# Side-chain substitutions in a minibinder for Pedobacter DinB

The target was the damage-inducible protein DinB from Pedobacter.

Target sequence: MKDYFFNLLAFDHWTNVRLIQSMQTATDIPQRAKDLFNHLLATTRVWRSRMAGEMQDVEVWEKFDEQEWQELLDQNYQLMKGFMEQLQVEDLHRKIRYYNTKGVAYETIVSDILTHLIVHSGYHQGQIVSLMKPFLSTYPDLMYITYTREKK

Starting binder sequence: MTDEEMEKILERLIAILEAEARKAFRALFREQKSGKPSQKKIAALFKIIRAIRRIIRALKERVRELRKRRQ

All structures and binding outcomes described here are computational predictions, and none has been measured.

## Trial 1: L28V + I42V

In the starting binder, which served as the first reference, L28 on helix 1 grazed target Q56, while I42 on helix 2 rested against target Y99 and G103. Set against the reference, the variant's predicted binding was far inferior.

No reliable bound arrangement emerged, so there were no new contacts to inspect. Valine is one carbon smaller than either original residue and may have left the interface underfilled, though neither substitution was tested alone.

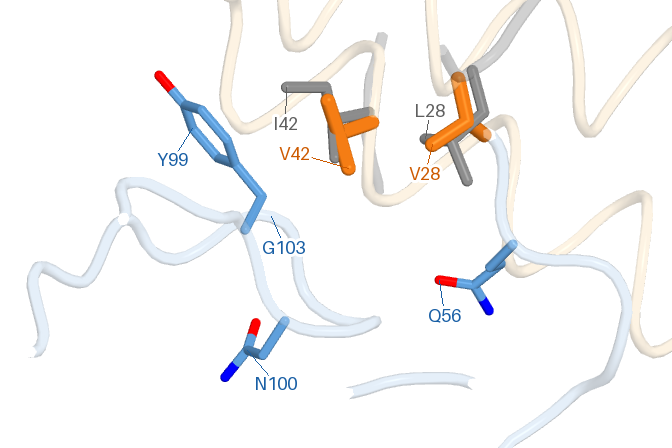
Binder substitutions I42V and L28V with target Q56, Y99 and G103, showing old side chains in gray, new ones in orange and target residues in blue. In every panel, a dashed line is a polar contact in that particular model; a bond that most other predictions lack is treated as absent in the text.

## Trial 2: R50H + K60R

Both positions lay on binder helix 2, where R50 only brushed target E59 and K60 had no lasting contact. Predicted binding improved, and this variant became the reference.

H50 lay against target E59 and hydrogen-bonded to it, and binder I49 and R53 also gained contact with that glutamate. R60 stayed out of the interface. The compact histidine ring may have let the helix settle around E59 better than the long arginine did, although the gain belongs to the pair.

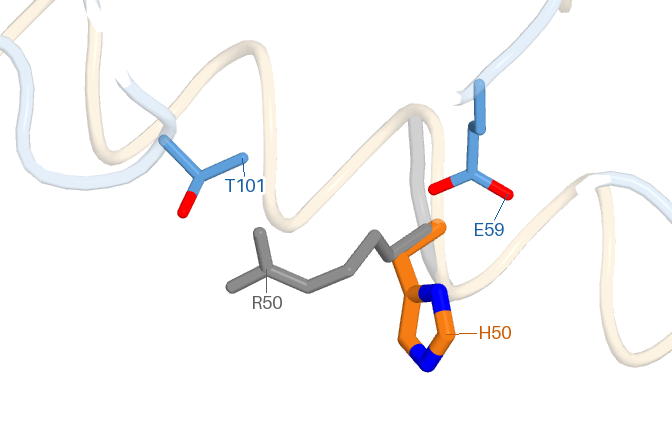
Binder substitution R50H with target E59 and T101.

## Trial 3: L28I + F29Y + P37K

On binder helix 1, L28 skimmed target Q56 and F29 covered target G53, E54 and M55. P37, in the loop between the helices, leaned on target Y99. The variant's computed affinity came out far behind the reference.

Y29 added a hydrogen bond to the backbone of target G53, but I28 had no stable partner. K37 gave up the Y99 contact and sat near target R97. Repulsion between those positive charges, along with the loss of proline's rigidity, plausibly outweighed the new bond.

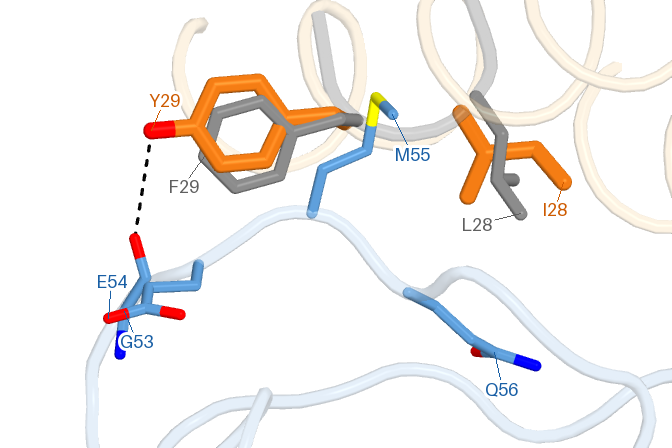
Binder substitutions F29Y and L28I with target G53, E54, M55 and Q56.

## Trial 4: F25I + Q39D + A43Q

Binder F25 stretched along the target loop from M55 to V58. On helix 2, Q39 hydrogen-bonded to the backbone of target K102 and touched G103, while A43 sat against K102. Relative to the reference, these substitutions greatly weakened the modelled association.

The binder could not be placed with confidence. Any of the three could have contributed: isoleucine lacks the broad aromatic face, aspartate has no side-chain hydrogen bond donor, and glutamine needs more room than alanine.

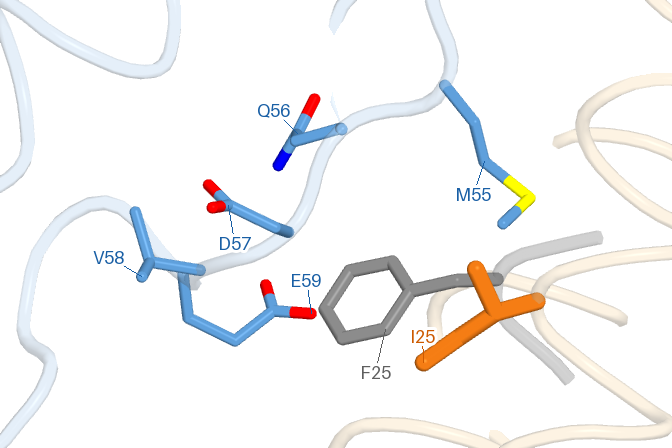
Binder substitution F25I with the target stretch from M55 to E59.

## Trial 5: K33R + Q39R + F46L

Binder K33 lightly touched target G53, Q39 bonded to the target K102 backbone, and F46 lay over target N100 and T101. With all three replaced, the expected affinity was much lower.

R33 remained marginal. R39 reached target G103 and V104 but made no backbone bond, and L46 kept only T101. The likely cost was a looser hold on the target's N100 to K102 stretch.

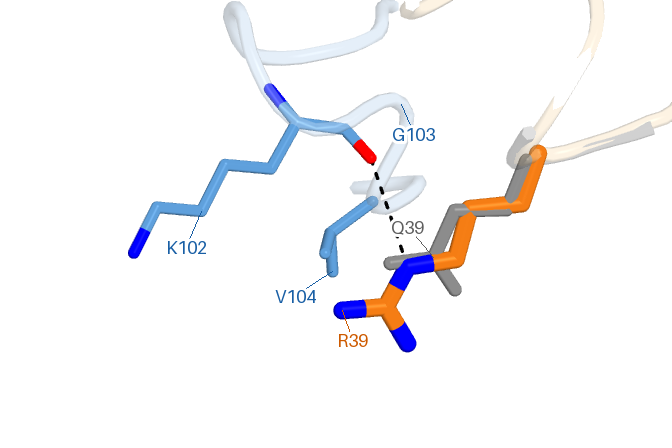
Binder substitution Q39R with target K102, G103 and V104.

## Trial 6: R26Q + I42F + R57Q

In the reference, binder R26 met target M55, I42 met Y99 and G103, and R57 met K63. The variant's predicted binding proved inferior.

Each new residue kept its predecessor's partners. Elsewhere, binder R53 pressed against target E62, but binder F46 lost target N100. The bulkier F42 may have nudged F46, one helical turn away, though these contacts explain the decline only weakly.

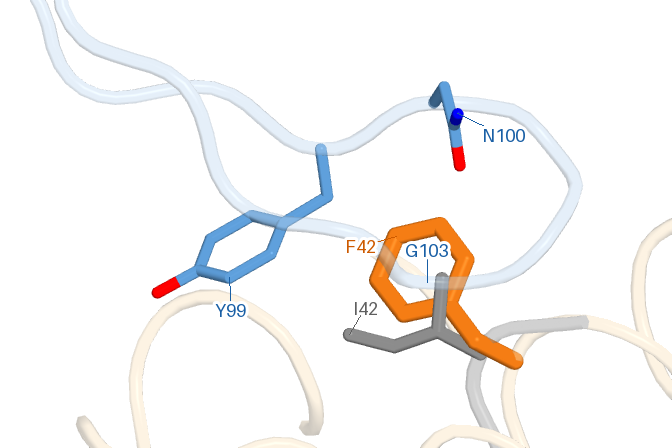
Binder substitution I42F with target Y99, N100 and G103.

## Trial 7: P37I + I42Y + F46H

Binder P37 and I42 shared target Y99, with I42 also touching G103, and binder F46 covered N100 and T101. Computed binding worsened sharply.

I37 and Y42 kept the old partners, and H46 touched target T101 and hydrogen-bonded to E59. However, the binder shifted, losing the hydrogen bonds made by Q39 and H50 and the contact between A43 and target K102. The substitutions seem to have been accommodated at the expense of the wider fit.

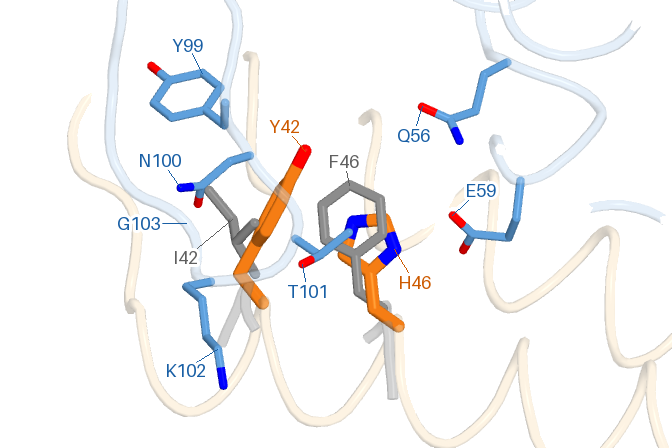
Binder substitutions F46H and I42Y with target E59 and the stretch from Y99 to G103.

## Trial 8: R26Y + Q39N + R53H

Binder R26 rested on target M55, and Q39 held the target K102 backbone. Binder R53 touched target E59 and formed a salt bridge with E62. In predicted affinity, the variant fell well behind the reference.

Y26 still met M55, but N39 touched G103 without the backbone bond. H53 contacted both glutamates without a salt bridge, and binder I49 lost E59. Asparagine was probably too short to stand in for glutamine, while histidine, mostly neutral, is a poor replacement for a positive charge.

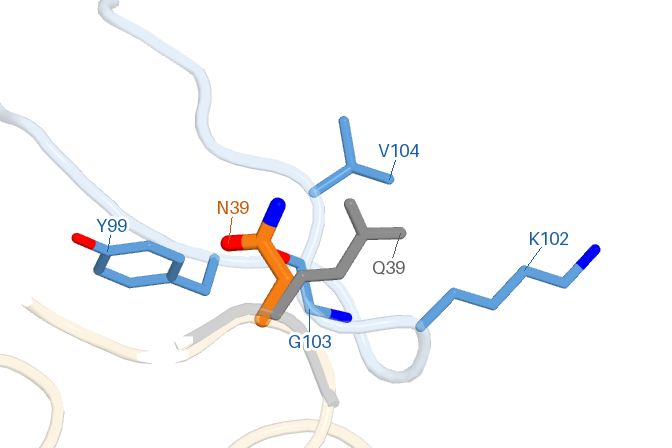
Binder substitution Q39N with target Y99, K102, G103 and V104.

## Trial 9: F46Y + H50Y

Binder F46 sat on target N100 and T101, and H50 hydrogen-bonded to target E59. Placing tyrosine at both positions weakened the predicted association.

Y46 preserved its contacts and added a hydrogen bond to the target Y99 backbone. Y50, however, hardly reached E59, and binder I49 lost touch with it too. This suggests that the larger ring at position 50 disturbed the fit around E59, leaving the value of Y46 alone unknown.

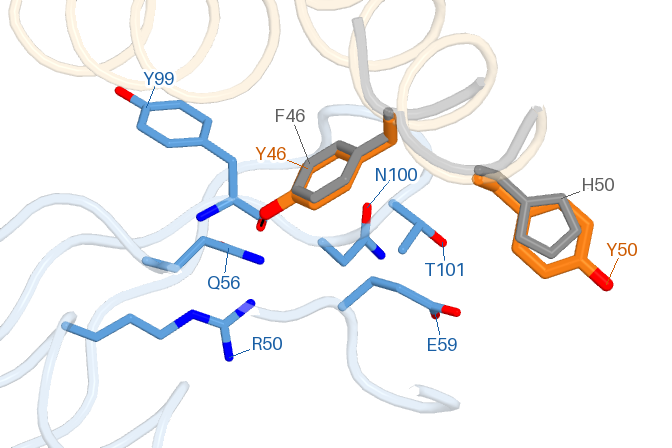
Binder substitutions F46Y and H50Y with target E59, Y99, N100 and T101.

## Trial 10: P37M + Q39L

Binder P37 lay against target Y99, and nearby Q39 engaged target K102 and G103. Relative to the reference, the modelled affinity was greatly lowered.

The prediction gave no trustworthy complex. Leucine's side chain cannot hydrogen-bond, and methionine does not restrain a loop as proline does, so this end of the binder may have lost both a polar anchor and some stiffness.

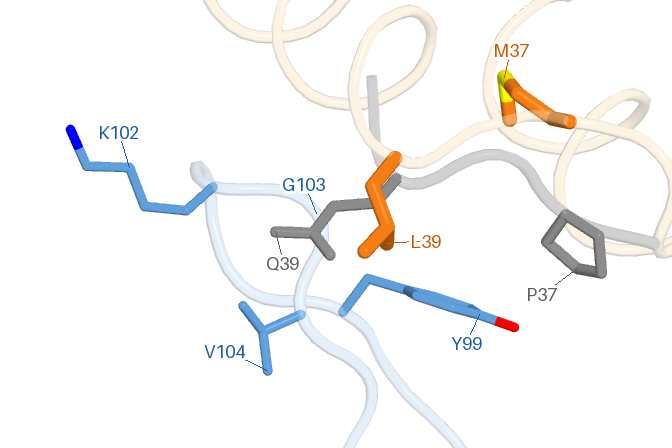
Binder substitutions Q39L and P37M, overlaid on the reference pose, with target Y99, K102, G103 and V104.

## Trial 11: I42L + R53Q

Binder I42 contacted target Y99 and G103, while R53 lay along target E59 and paired with E62. Compared with the reference, predicted binding was far poorer.

The binder's position was again uncertain. Neutral glutamine cannot form the salt bridge with E62. Leucine matches isoleucine in size but branches differently, which might also have mattered against Y99.

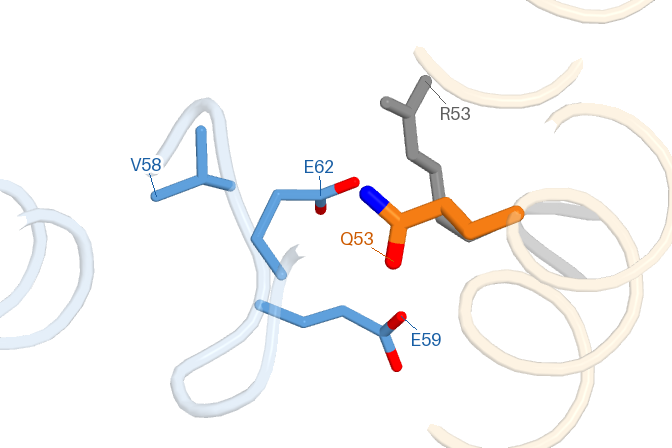
Binder substitution R53Q, overlaid on the reference pose, with target V58, E59 and E62.

## Trial 12: R22K + F25N + Q39M

Binder R22 had no regular partner, F25 spanned target M55 to V58, and Q39 bonded to the target K102 backbone. The computed verdict was much worse binding.

K22 remained unengaged. N25 exchanged the ring's broad contact for a hydrogen bond to the target Q56 backbone, and M39 touched G103 and V104 without bonding to K102. Binder I49 also lost target E59, and R53 lost its salt bridge. The new polar contact apparently could not repay losses across both helices.

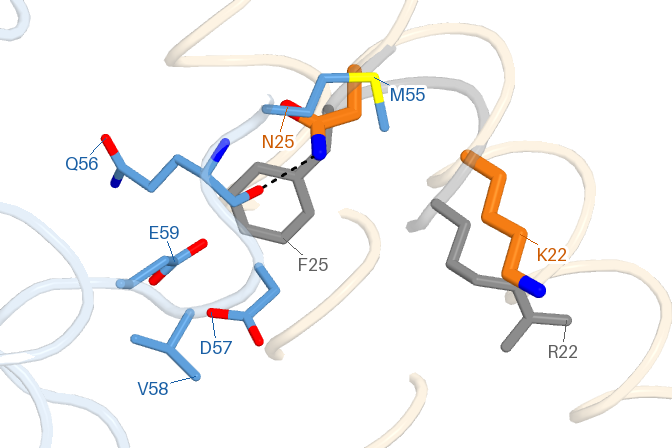
Binder substitutions F25N and R22K with the target stretch from M55 to E59.

## Trial 13: K33Q + R64H

Binder K33 made glancing contact with target G53, and R64, late in helix 2, formed a salt bridge with target D65. Predicted affinity came out about even, and the reference was kept.

Neither Q33 nor H64 held a persistent contact. The D65 bridge therefore looked dispensable, perhaps because ion pairs at the edge of an interface compete with water and contribute little.

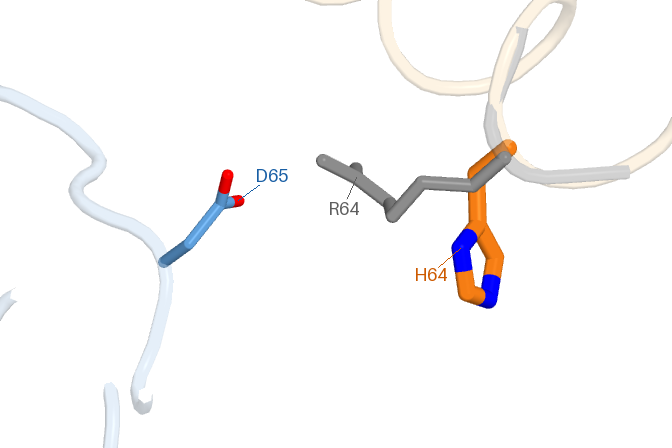
Binder substitution R64H with target D65.

## Trial 14: E11K + H50K + R57Y

Binder E11, on helix 1, had no consistent target contact. H50 hydrogen-bonded to target E59, and R57 leaned on target K63. These substitutions left the modelled association essentially unaltered and were not carried forward.

K11 stayed unengaged, Y57 kept K63, and K50 touched E59 without the hydrogen bond. Binder I49 and R53 lost E59, with R53 settling against E62. Meanwhile, binder R54 gained a salt bridge to E59 and a hydrogen bond to the target W61 backbone. Gains and losses may have roughly cancelled.

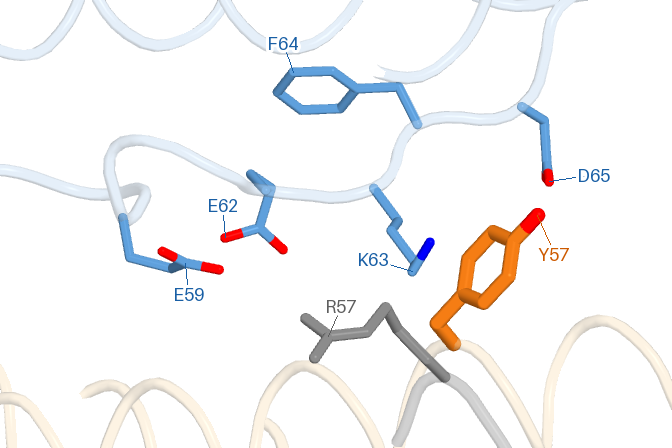
Binder substitution R57Y with target E59, E62, K63, F64 and D65.

## Trial 15: I42L + F46L

Binder I42 touched target Y99 and G103, and F46, one turn along, touched N100 and T101. With leucine at both positions, the expected affinity dropped steeply.

No dependable binding mode was found. Both positions stayed hydrophobic, which suggests that this patch depends on side-chain shape as well. Each substitution had appeared in an earlier large decline, but never alone.

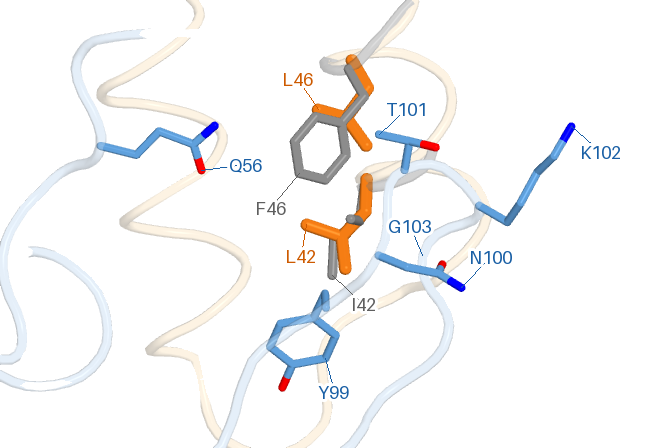
Binder substitutions F46L and I42L, overlaid on the reference pose, with the target stretch from Y99 to G103.

## Trial 16: R26Q + H50E + R57Y

Binder R26 contacted target M55, H50 bonded to E59, and R57 rested on K63. Set against the reference, this variant was predicted to bind far less well.

Its placement was too uncertain to read contacts from. Repulsion between binder E50 and target E59 is a reasonable suspect, especially as the other substitutions each removed a positive charge. R26Q, also present in trial 6, may have contributed.

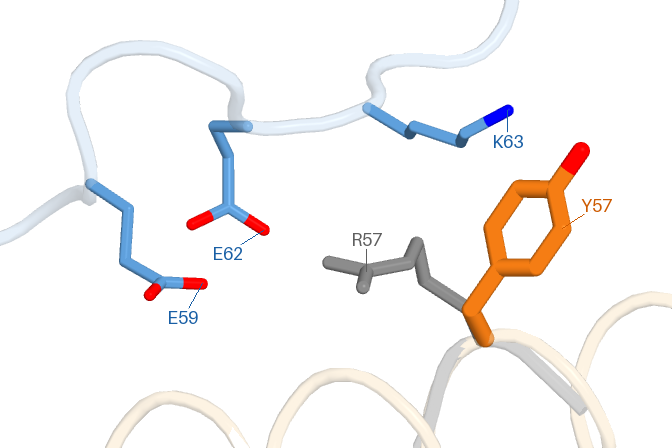
Binder substitution R57Y, overlaid on the reference pose, with target E59, E62 and K63.

## Trial 17: E31V + R53K + R57Y

Binder E31, on helix 1, had no sustained target contact. R53 touched target E59 and paired with E62, while R57 met target K63. Predicted binding improved, and the variant became the reference.

K53 retained the salt bridge and lay against both glutamates. Y57 contacted E62 and K63, hydrogen-bonding to E62 and to the K63 backbone, while V31 stayed clear of the target. Y57 had not made those bonds in trial 14, so the slimmer lysine at position 53 may have given it room while preserving the charge. No variant isolated the individual contributions.

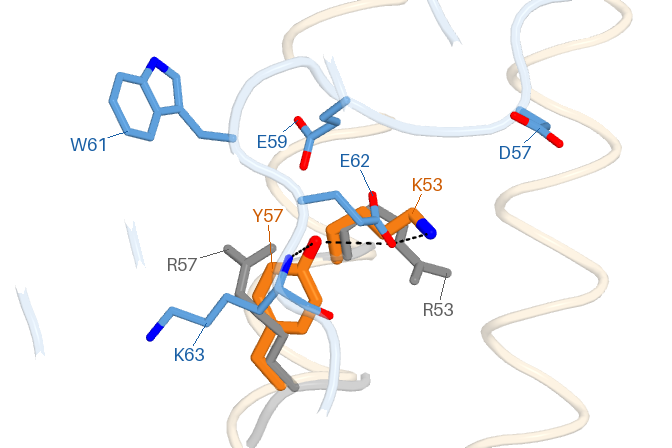
Binder substitutions R57Y and R53K with target E59, E62 and K63.

## The final design

The best design came from trial 17 and carried E31V + R50H + R53K + R57Y + K60R. Its interface was modelled with confidence, and its predicted binding was far better than that of the starting binder.

Final binder sequence: MTDEEMEKILERLIAILEAEARKAFRALFRVQKSGKPSQKKIAALFKIIHAIKRIIYALRERVRELRKRRQ

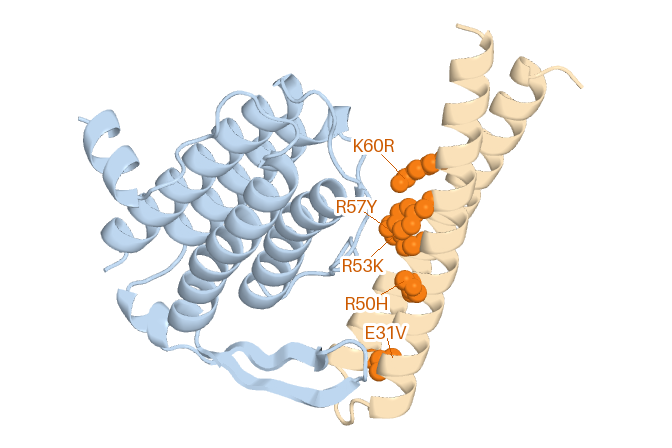
The whole final complex, with the target in pale blue, the binder in pale orange and side chains that differ from the start as orange spheres.

## What this target wants from a binder

Because substitutions always came in groups, preferences at single positions are inferences. Along the target's G53 to V58 loop, the predictions favor broad aromatic faces at binder F25 and F29. Against target Y99 to G103, they favor the original binder set: a rigid P37, a Q39 that reaches the K102 backbone, a branched I42, a small A43 and an aromatic F46. Every variant that altered this set lost predicted affinity, even when the changes were conservative.

The new contacts in the improved designs lay around target E59, E62 and K63. Here the predictions favor a compact hydrogen-bonding histidine at binder position 50, although lysine was tolerated in one combination. They also favor a positive charge at 53, with lysine there and tyrosine at 57 the best pairing tried. The outlying salt bridge from binder R64 appeared optional.

The predictions argue against placing like charges near target E59 or R97, removing the charge at binder position 53, and gaining a hydrogen bond at the cost of established contacts.